Our target is the bacterial regulatory protein RecX: MRILHLRQHGELWATVLLEDGTALRCPLSVLTDFGLRKGQELSPSTITALRRESQRWSIRHTALRLIARRMHSQEELRRKLLHRFPAEAELIDSVLEELAQQGYIDDYAYAEAFVRHQIERKAVSPQQLLVALRRRGVAPETAKAVVAAALPEDAIIEQVRRAAERKLRLLQHKDRFQQWRAVAGYLGRCGFPAGLVQRVLREYFSEIPGDTDVA

We start from this 72-residue minibinder: MSEELLERMRRVLREGGLRGIAEEAAAEEGVSIEDLTEEQASEVVREKFYDLADETDDPEAEDLYDELAEAV

This is the structural model for those sequences.
């Protein structure tokens, strides 16, 4: 199969037009590595290798752009790459292994950054963080260690208070019993330890029957 | 991500076309949007967009949701 034309599109891409009308979209670096020229005869095996290397480059380039925007876990990258390259699971895994070996992927550092960002953004429970990290493919031991370091017991109580106060701000038009029910239900669904939830509920709702320990 | 889509979404934000999203986010919090101040409604919507960004596997959707959260 003979190359009829090579046309560059921007800084990264070219089109290789073959005599049968086939157009191959190739990264310039791949085109250079293969030494492609107008009028060159390509074997079927060379065309197959060219397609594979072009796809591998595209996957790697996409992954590096994602990483440049923010830190990712390996599983997070895998899912995003599969979304864009749904037929390329083996190439994706090969690229991700290479990037991990090169230090572009570090799930422990990712977990630390993720937890810090979640805490800065909103009130969160240890259970919510563990679930979120596991969904992102962080190993259970790593997730547990990172969450425990970020939220010792004193910090957990502050998260319960933050969650309660946020919910109360949204419920200013409700009576105190309605507020208590909504906050208690919300804190329970967040997965905070029941003892800490009860302490905070007594702190904010000392007048409610059944929680009458008045300071 | 299409620049046309981004500009359309920014226009919707500026013109208050986020009412449906705000109503859904408020309902998830167990409140009516009518009971929220403008600042409270913005906070609820912002958190909703960040949650959507965290849940999607589509990088273009993630960028859009993050940008919408920042614009609120």
């Amino acid at each position: 199969m003979r190359i009829l034309h090579l046309r560059q599109h921007g800084e990264l891409w070219a089109t290789v037009l073959l005599e049968d009308g086939t157009a191959l979209r190739c990264p310039l670096s791949v085109l250079t590595d293969f030494g492609l020229r107008k009028g060159q005869e390509l074997s079927p095996s060379t065309i197959t290798a060219l397609r594979r290397e072009s796809q591998r480059w595209s996957i790697r380039h996409t992954a590096l752009r994602l990483i440049a925007r923010r830190m990712h876990s390996q599983e997070e990258l895998r899912r995003k790459l599969l979304h864009r390259f749904p037929a390329e699971a083996e190439l994706i895994d090969s690229v991700l292994e290479e990037l991990a070996q090169q230090g572009y992927i570090d799930d422990y550092a990712y977990a630390e950054a993720f937890v810090r960002h979640q805490i800065e953004r909103k009130a969160v429970s240890p259970q919510q963080l563990l679930v979120a990290l596991r969904r992102r493919g962080v190993a259970p031991e790593t997730a547990k260690a990172v969450v425990a370091a970020a939220l010792p017991e004193d910090a957990i109580i502050e998260q319960v208070r933050r969650a309660a106060e946020r919910k109360l701000r949204l419920l200013q038009h409700k009576d105190r019993f309605q507020q208590w029910r909504a906050v208690a239900g919300y804190l329970g669904r967040c997965g905070f330890p029941a003892g800490l939830v009860q302490r905070v509920l007594r702190e904010y709702f000392s007048e409610i029957p059944g929680d009458t320990d008045v300071a | 991500m299409s620049e046309e889509l981004l500009e359309r979404m920014r226009r919707v934000l500026r013109e208050g076309g986020l009412r449906g999203i705000a109503e859904e986010a408020a309902a998830e919090e167990g409140v009516s949007i009518e009971d929220l101040t403008e600042e409270q409604a913005s906070e609820v919507v912002r958190e909703k967009f960040y949650d959507l960004a965290d849940e999607t596997d589509d990088p273009e959707a993630e960028d859009l949701y993050d940008e919408l959260a920042e614009a609120v």

The site is mostly helical and rich in positive charge. At one end, the target's L170 offers a hydrophobic surface among R166, K167 and R169. In the middle, the target's Q118, R121, K122 and R136 meet the binder's third helix. At the other end, its L66, R69, R70 and K80 meet the binder's fourth helix. Every structure here, and every verdict on whether binding gains, loses or holds, is computed rather than measured.

Our first candidate is E29I+V31L. In binder helix 2, E29 forms salt bridges with the target's R166 and K167, makes a backbone hydrogen bond to K167 and rests against L170. The binder's loop residue V31 just grazes L170 and L171. In silico, the pair should lower affinity for the target. No reliable pose emerges, so we can only infer a reason: isoleucine cannot pair with positive charges, though the larger leucine may also contribute. We keep the starting design.

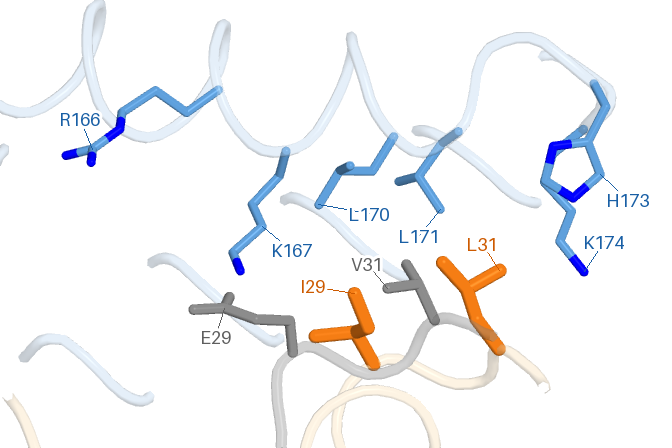
E29I+V31L, with old side chains in gray, new ones in orange, and target residues, including R166, K167 and L170, in blue. Here and below, any dashes link polar atoms that lie close in one sampled model; the description keeps to bonds found in a majority of the models.

Next comes D54E, in helix 3. D54 forms a hydrogen bond with the target's Q118, a salt bridge with R121 and a backbone hydrogen bond with R136. Computationally, the binder carrying D54E compares favorably with the running best, and takes its place. Glutamate makes the same contacts, so they don't explain the gain, although its extra methylene may allow a more comfortable geometry.

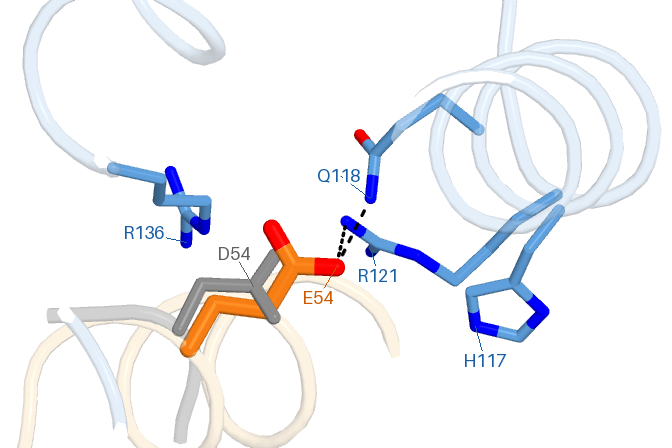
D54E beside the target's Q118, R121 and R136.

Now take Y50W, a turn away, where tyrosine lies against the target's R121. Given this mutation, predicted binding drops, and we set the candidate aside. The binder cannot be placed with confidence. Both aromatic side chains can stack on arginine, so perhaps the larger one fits poorly in this particular design.

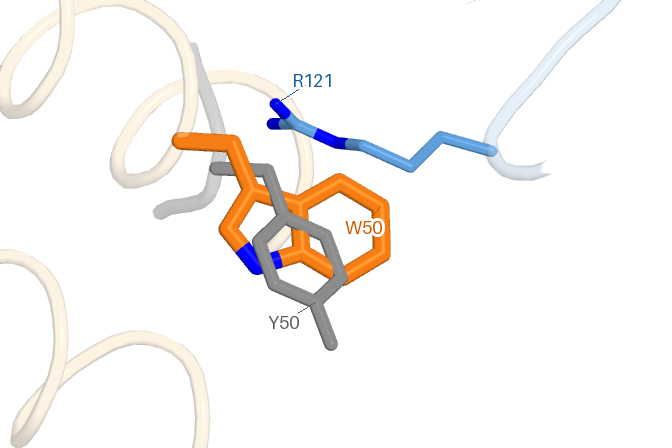
Y50W beside the target's R121.

D57N sits in the loop between helices 3 and 4, where aspartate leans on the target's R79. Incorporating it is expected to reduce affinity sharply, so D57 stays. We have no trustworthy new contacts, but asparagine is nearly the same size and neutral, which suggests that charge matters here even without a salt bridge.

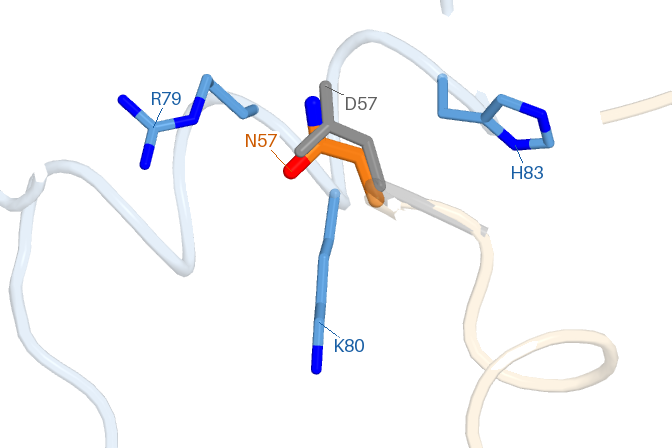
D57N, overlaid on the earlier pose, near the target's R79, K80 and H83.

With E55N, we change a helix 3 residue that has no lasting contact with the target. Under this mutation, computed affinity holds about steady. The asparagine brushes the target's R135, while the binder's D51 loses its salt bridge to R121. Those changes may be minor or may cancel, and we leave the mutation behind.

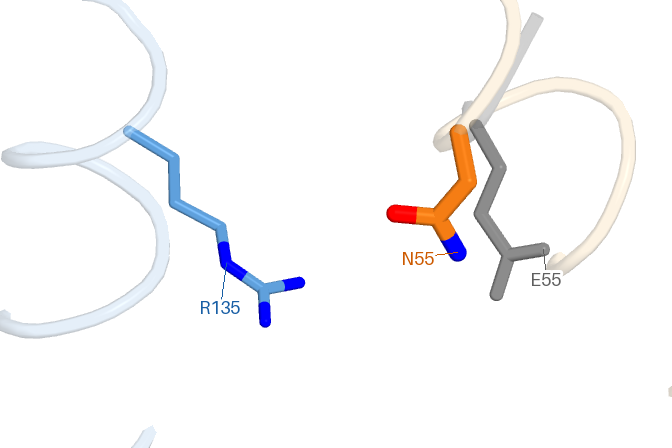
E55N beside the target's R135.

Back in the loop, D58S replaces an aspartate that rests against the target's H83. This shortening of the side chain weakens modelled binding, and D58 stays. The resulting pose is uncertain; serine may offer the histidine too little surface, or the loop may miss the charge.

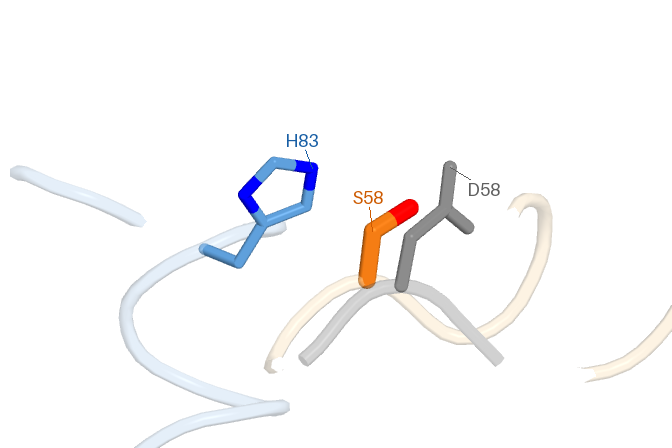
D58S beside the target's H83.

Consider L36V+Y50W. L36, in the loop before helix 3, sits on the target's L170, and Y50 sits on its R121. In silico, the combination should lower affinity greatly, so we keep neither mutation. There is no dependable pose to inspect. The loss exceeds that from Y50W alone, which suggests that the shorter valine covers L170 less well.

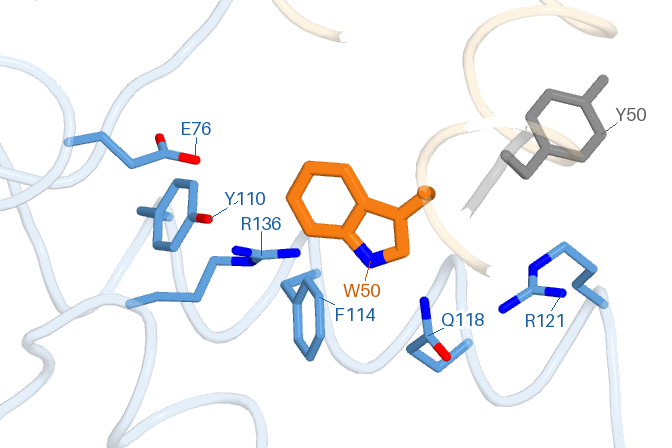
The Y50W part of this candidate, with target residues including F114, Q118 and R121.

E29L+E54I exchanges two acids for hydrophobic residues. E29 pairs with the target's R166 and K167, while E54 engages Q118, R121 and R136. Computationally, this binder compares very unfavorably with the running best, and we discard it. Its placement is unresolved, but neither new side chain can form a salt bridge. That is a plausible cause, though we can't divide the loss between them.

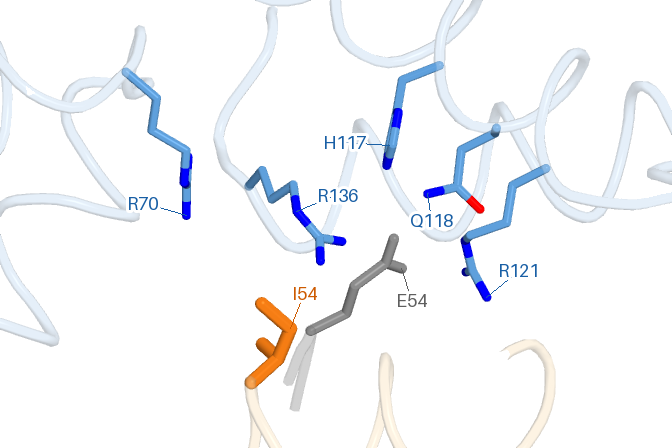
The E54I part, overlaid on the earlier pose, near the target's Q118, R121 and R136.

Over in helix 4, E62K reverses a charge. E62 forms salt bridges with the target's R70 and K80, but also lies near the like-charged E76. Given this mutation, predicted binding drops, so we retain glutamate. No clear pose emerges. Presumably, repulsion from R70 and K80 outweighs any attraction lysine has for E76.

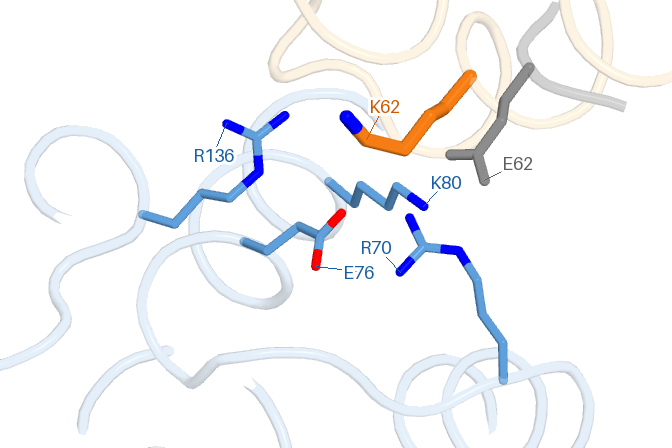
E62K, overlaid on the earlier pose, among the target's R70, E76 and K80.

V31M+L36T returns us to the loop where V31 skims the target's L170 and L171, and L36 presses on L170. Incorporating both is predicted to reduce affinity substantially, and neither goes forward. The new contacts are unknown. Both candidates that shorten L36 fare badly, hinting that leucine's hydrophobic reach matters, but each carries a second mutation.

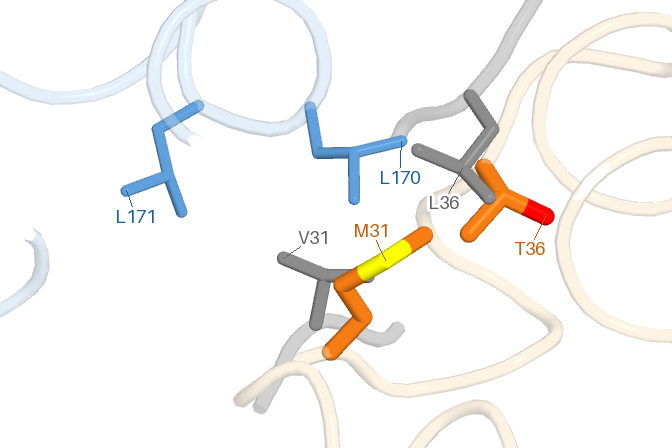
V31M+L36T beside the target's L170 and L171.

Now we try E54I+D58N. E54 has its polar contacts with the target's Q118, R121 and R136, and D58 touches H83. Under this pair, computed affinity goes far down, and the running best stands. Without a credible pose, we can only suggest that removing two negative charges leaves a poorer match to this basic surface.

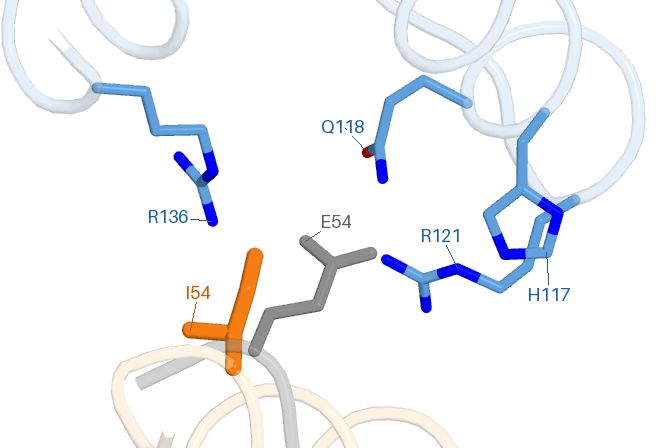
The E54I part, overlaid on the earlier pose, with the target's H117, Q118, R121 and R136.

In E15D+Q40A, E15 is a loop residue with no persistent target contact. Q40, in helix 3, hydrogen-bonds to the backbone of the target's R169 and lies against L170. This double mutation greatly strengthens predicted binding and gives us a new running best. D15 still has no steady partner, and A40 only grazes R169 and L170. Salt bridges from the binder's E43 to R166 and from its D51 to R121 also disappear, so the contacts don't explain the gain. Alanine may stabilize the helix, or aspartate the loop, but neither is tested alone.

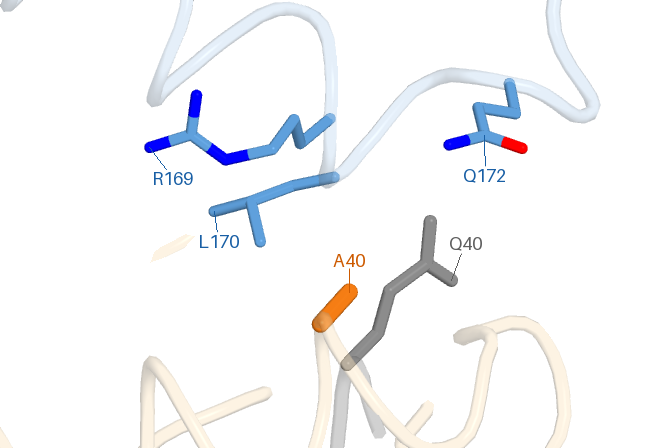
The Q40A part, beside the target's R169, L170 and Q172.

On that background comes E55D+E62H. E55 has no regular partner, while E62 bridges to the target's R70 and K80. In silico, these mutations should lower affinity markedly, so we pass them over. D55 remains unengaged, and H62 makes only glancing contact with R70. The binder's D57, D58 and P59 also lose their packing against R79, H83 and K80, respectively. E62's charge may hold this whole stretch in place, although E55D could share responsibility.

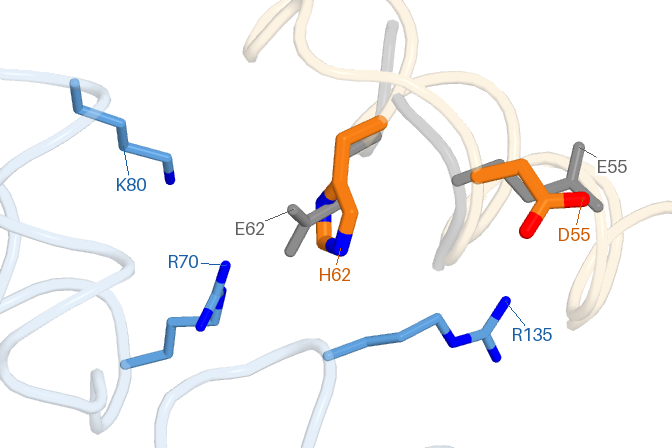
E55D+E62H with the target's R70, K80 and R135.

Next is Y50W+D63N. Y50 rests on the target's R121, and D63, in helix 4, forms a salt bridge with R69. Computationally, this binder compares favorably with the running best, and we carry both mutations forward. W50 lies against R121, and N63 holds R69 through a hydrogen bond. Remember that Y50W alone lowers predicted binding in the earlier design. D63N may supply the gain, or tryptophan may suit the background containing E15D+Q40A; we can't separate those explanations.

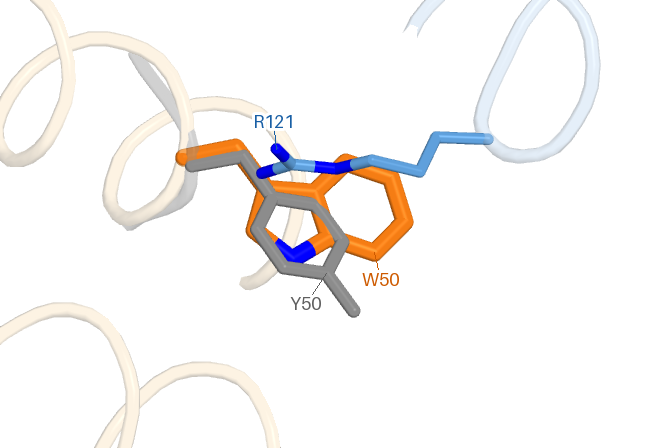
The Y50W part, beside the target's R121.

E54D restores the original aspartate. In the running best, E54 hydrogen-bonds to the target's Q118 and forms a salt bridge with R121. Given this mutation, predicted binding stays roughly level, and we keep E54. Aspartate retains R121 and trades Q118 for a salt bridge with R136 and a backbone hydrogen bond to R135. Those contacts may compensate, so glutamate's earlier advantage seems to depend on its surroundings.

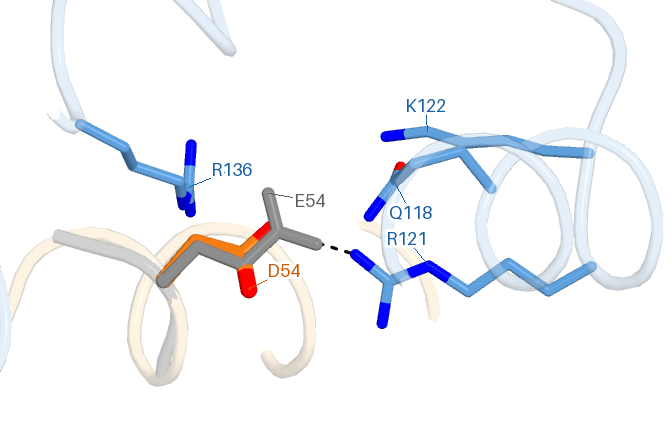
E54D among the target's Q118, R121, K122 and R136.

Our best design overall carries E15D+Q40A+Y50W+D54E+D63N. It has a confidently modelled interface and is predicted to bind far better than the start. Here is its sequence: MSEELLERMRRVLRDGGLRGIAEEAAAEEGVSIEDLTEEAASEVVREKFWDLAEETDDPEAENLYDELAEAV

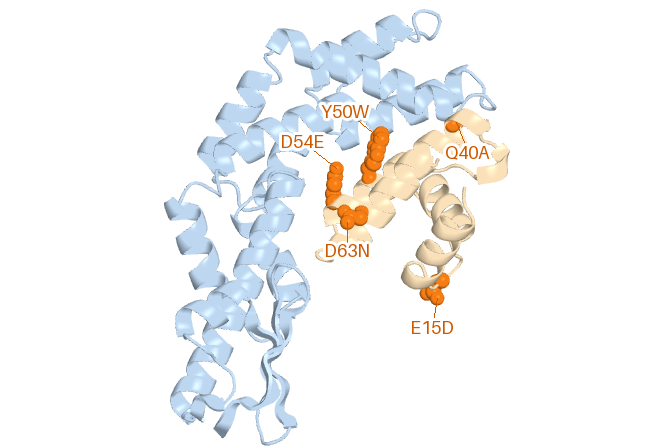
The whole final complex, with the target pale blue, the binder pale orange and side chains that differ from the start as orange spheres.

So what does RecX want from a binder? The predictions favor acidic side chains along its basic surface. The binder's E29 meets the target's R166 and K167, E43 meets R169, E47 meets R166, D51 meets K122, and E62 meets R70 and K80. Position 54 takes either acid against R121 in the final design. Single mutations support keeping the binder's D57, D58 and E62, whereas the case for acids at 29 and 54 rests on paired mutations, and 43, 47 and 51 are never varied.

Among those charges, the modelled interface relies on nonpolar packing: the binder's L36 and V44 on the target's L170, P59 on L66 and K80, and an aromatic residue at 50 on R121. The predictions favor D15 with a small A40, and then W50 with a neutral N63, but only as pairs do we have evidence for those gains. They disfavor neutralizing the loop aspartates 57 and 58, reversing the charge at 62, and combinations that shorten L36 or put hydrophobic residues at 29 or 54.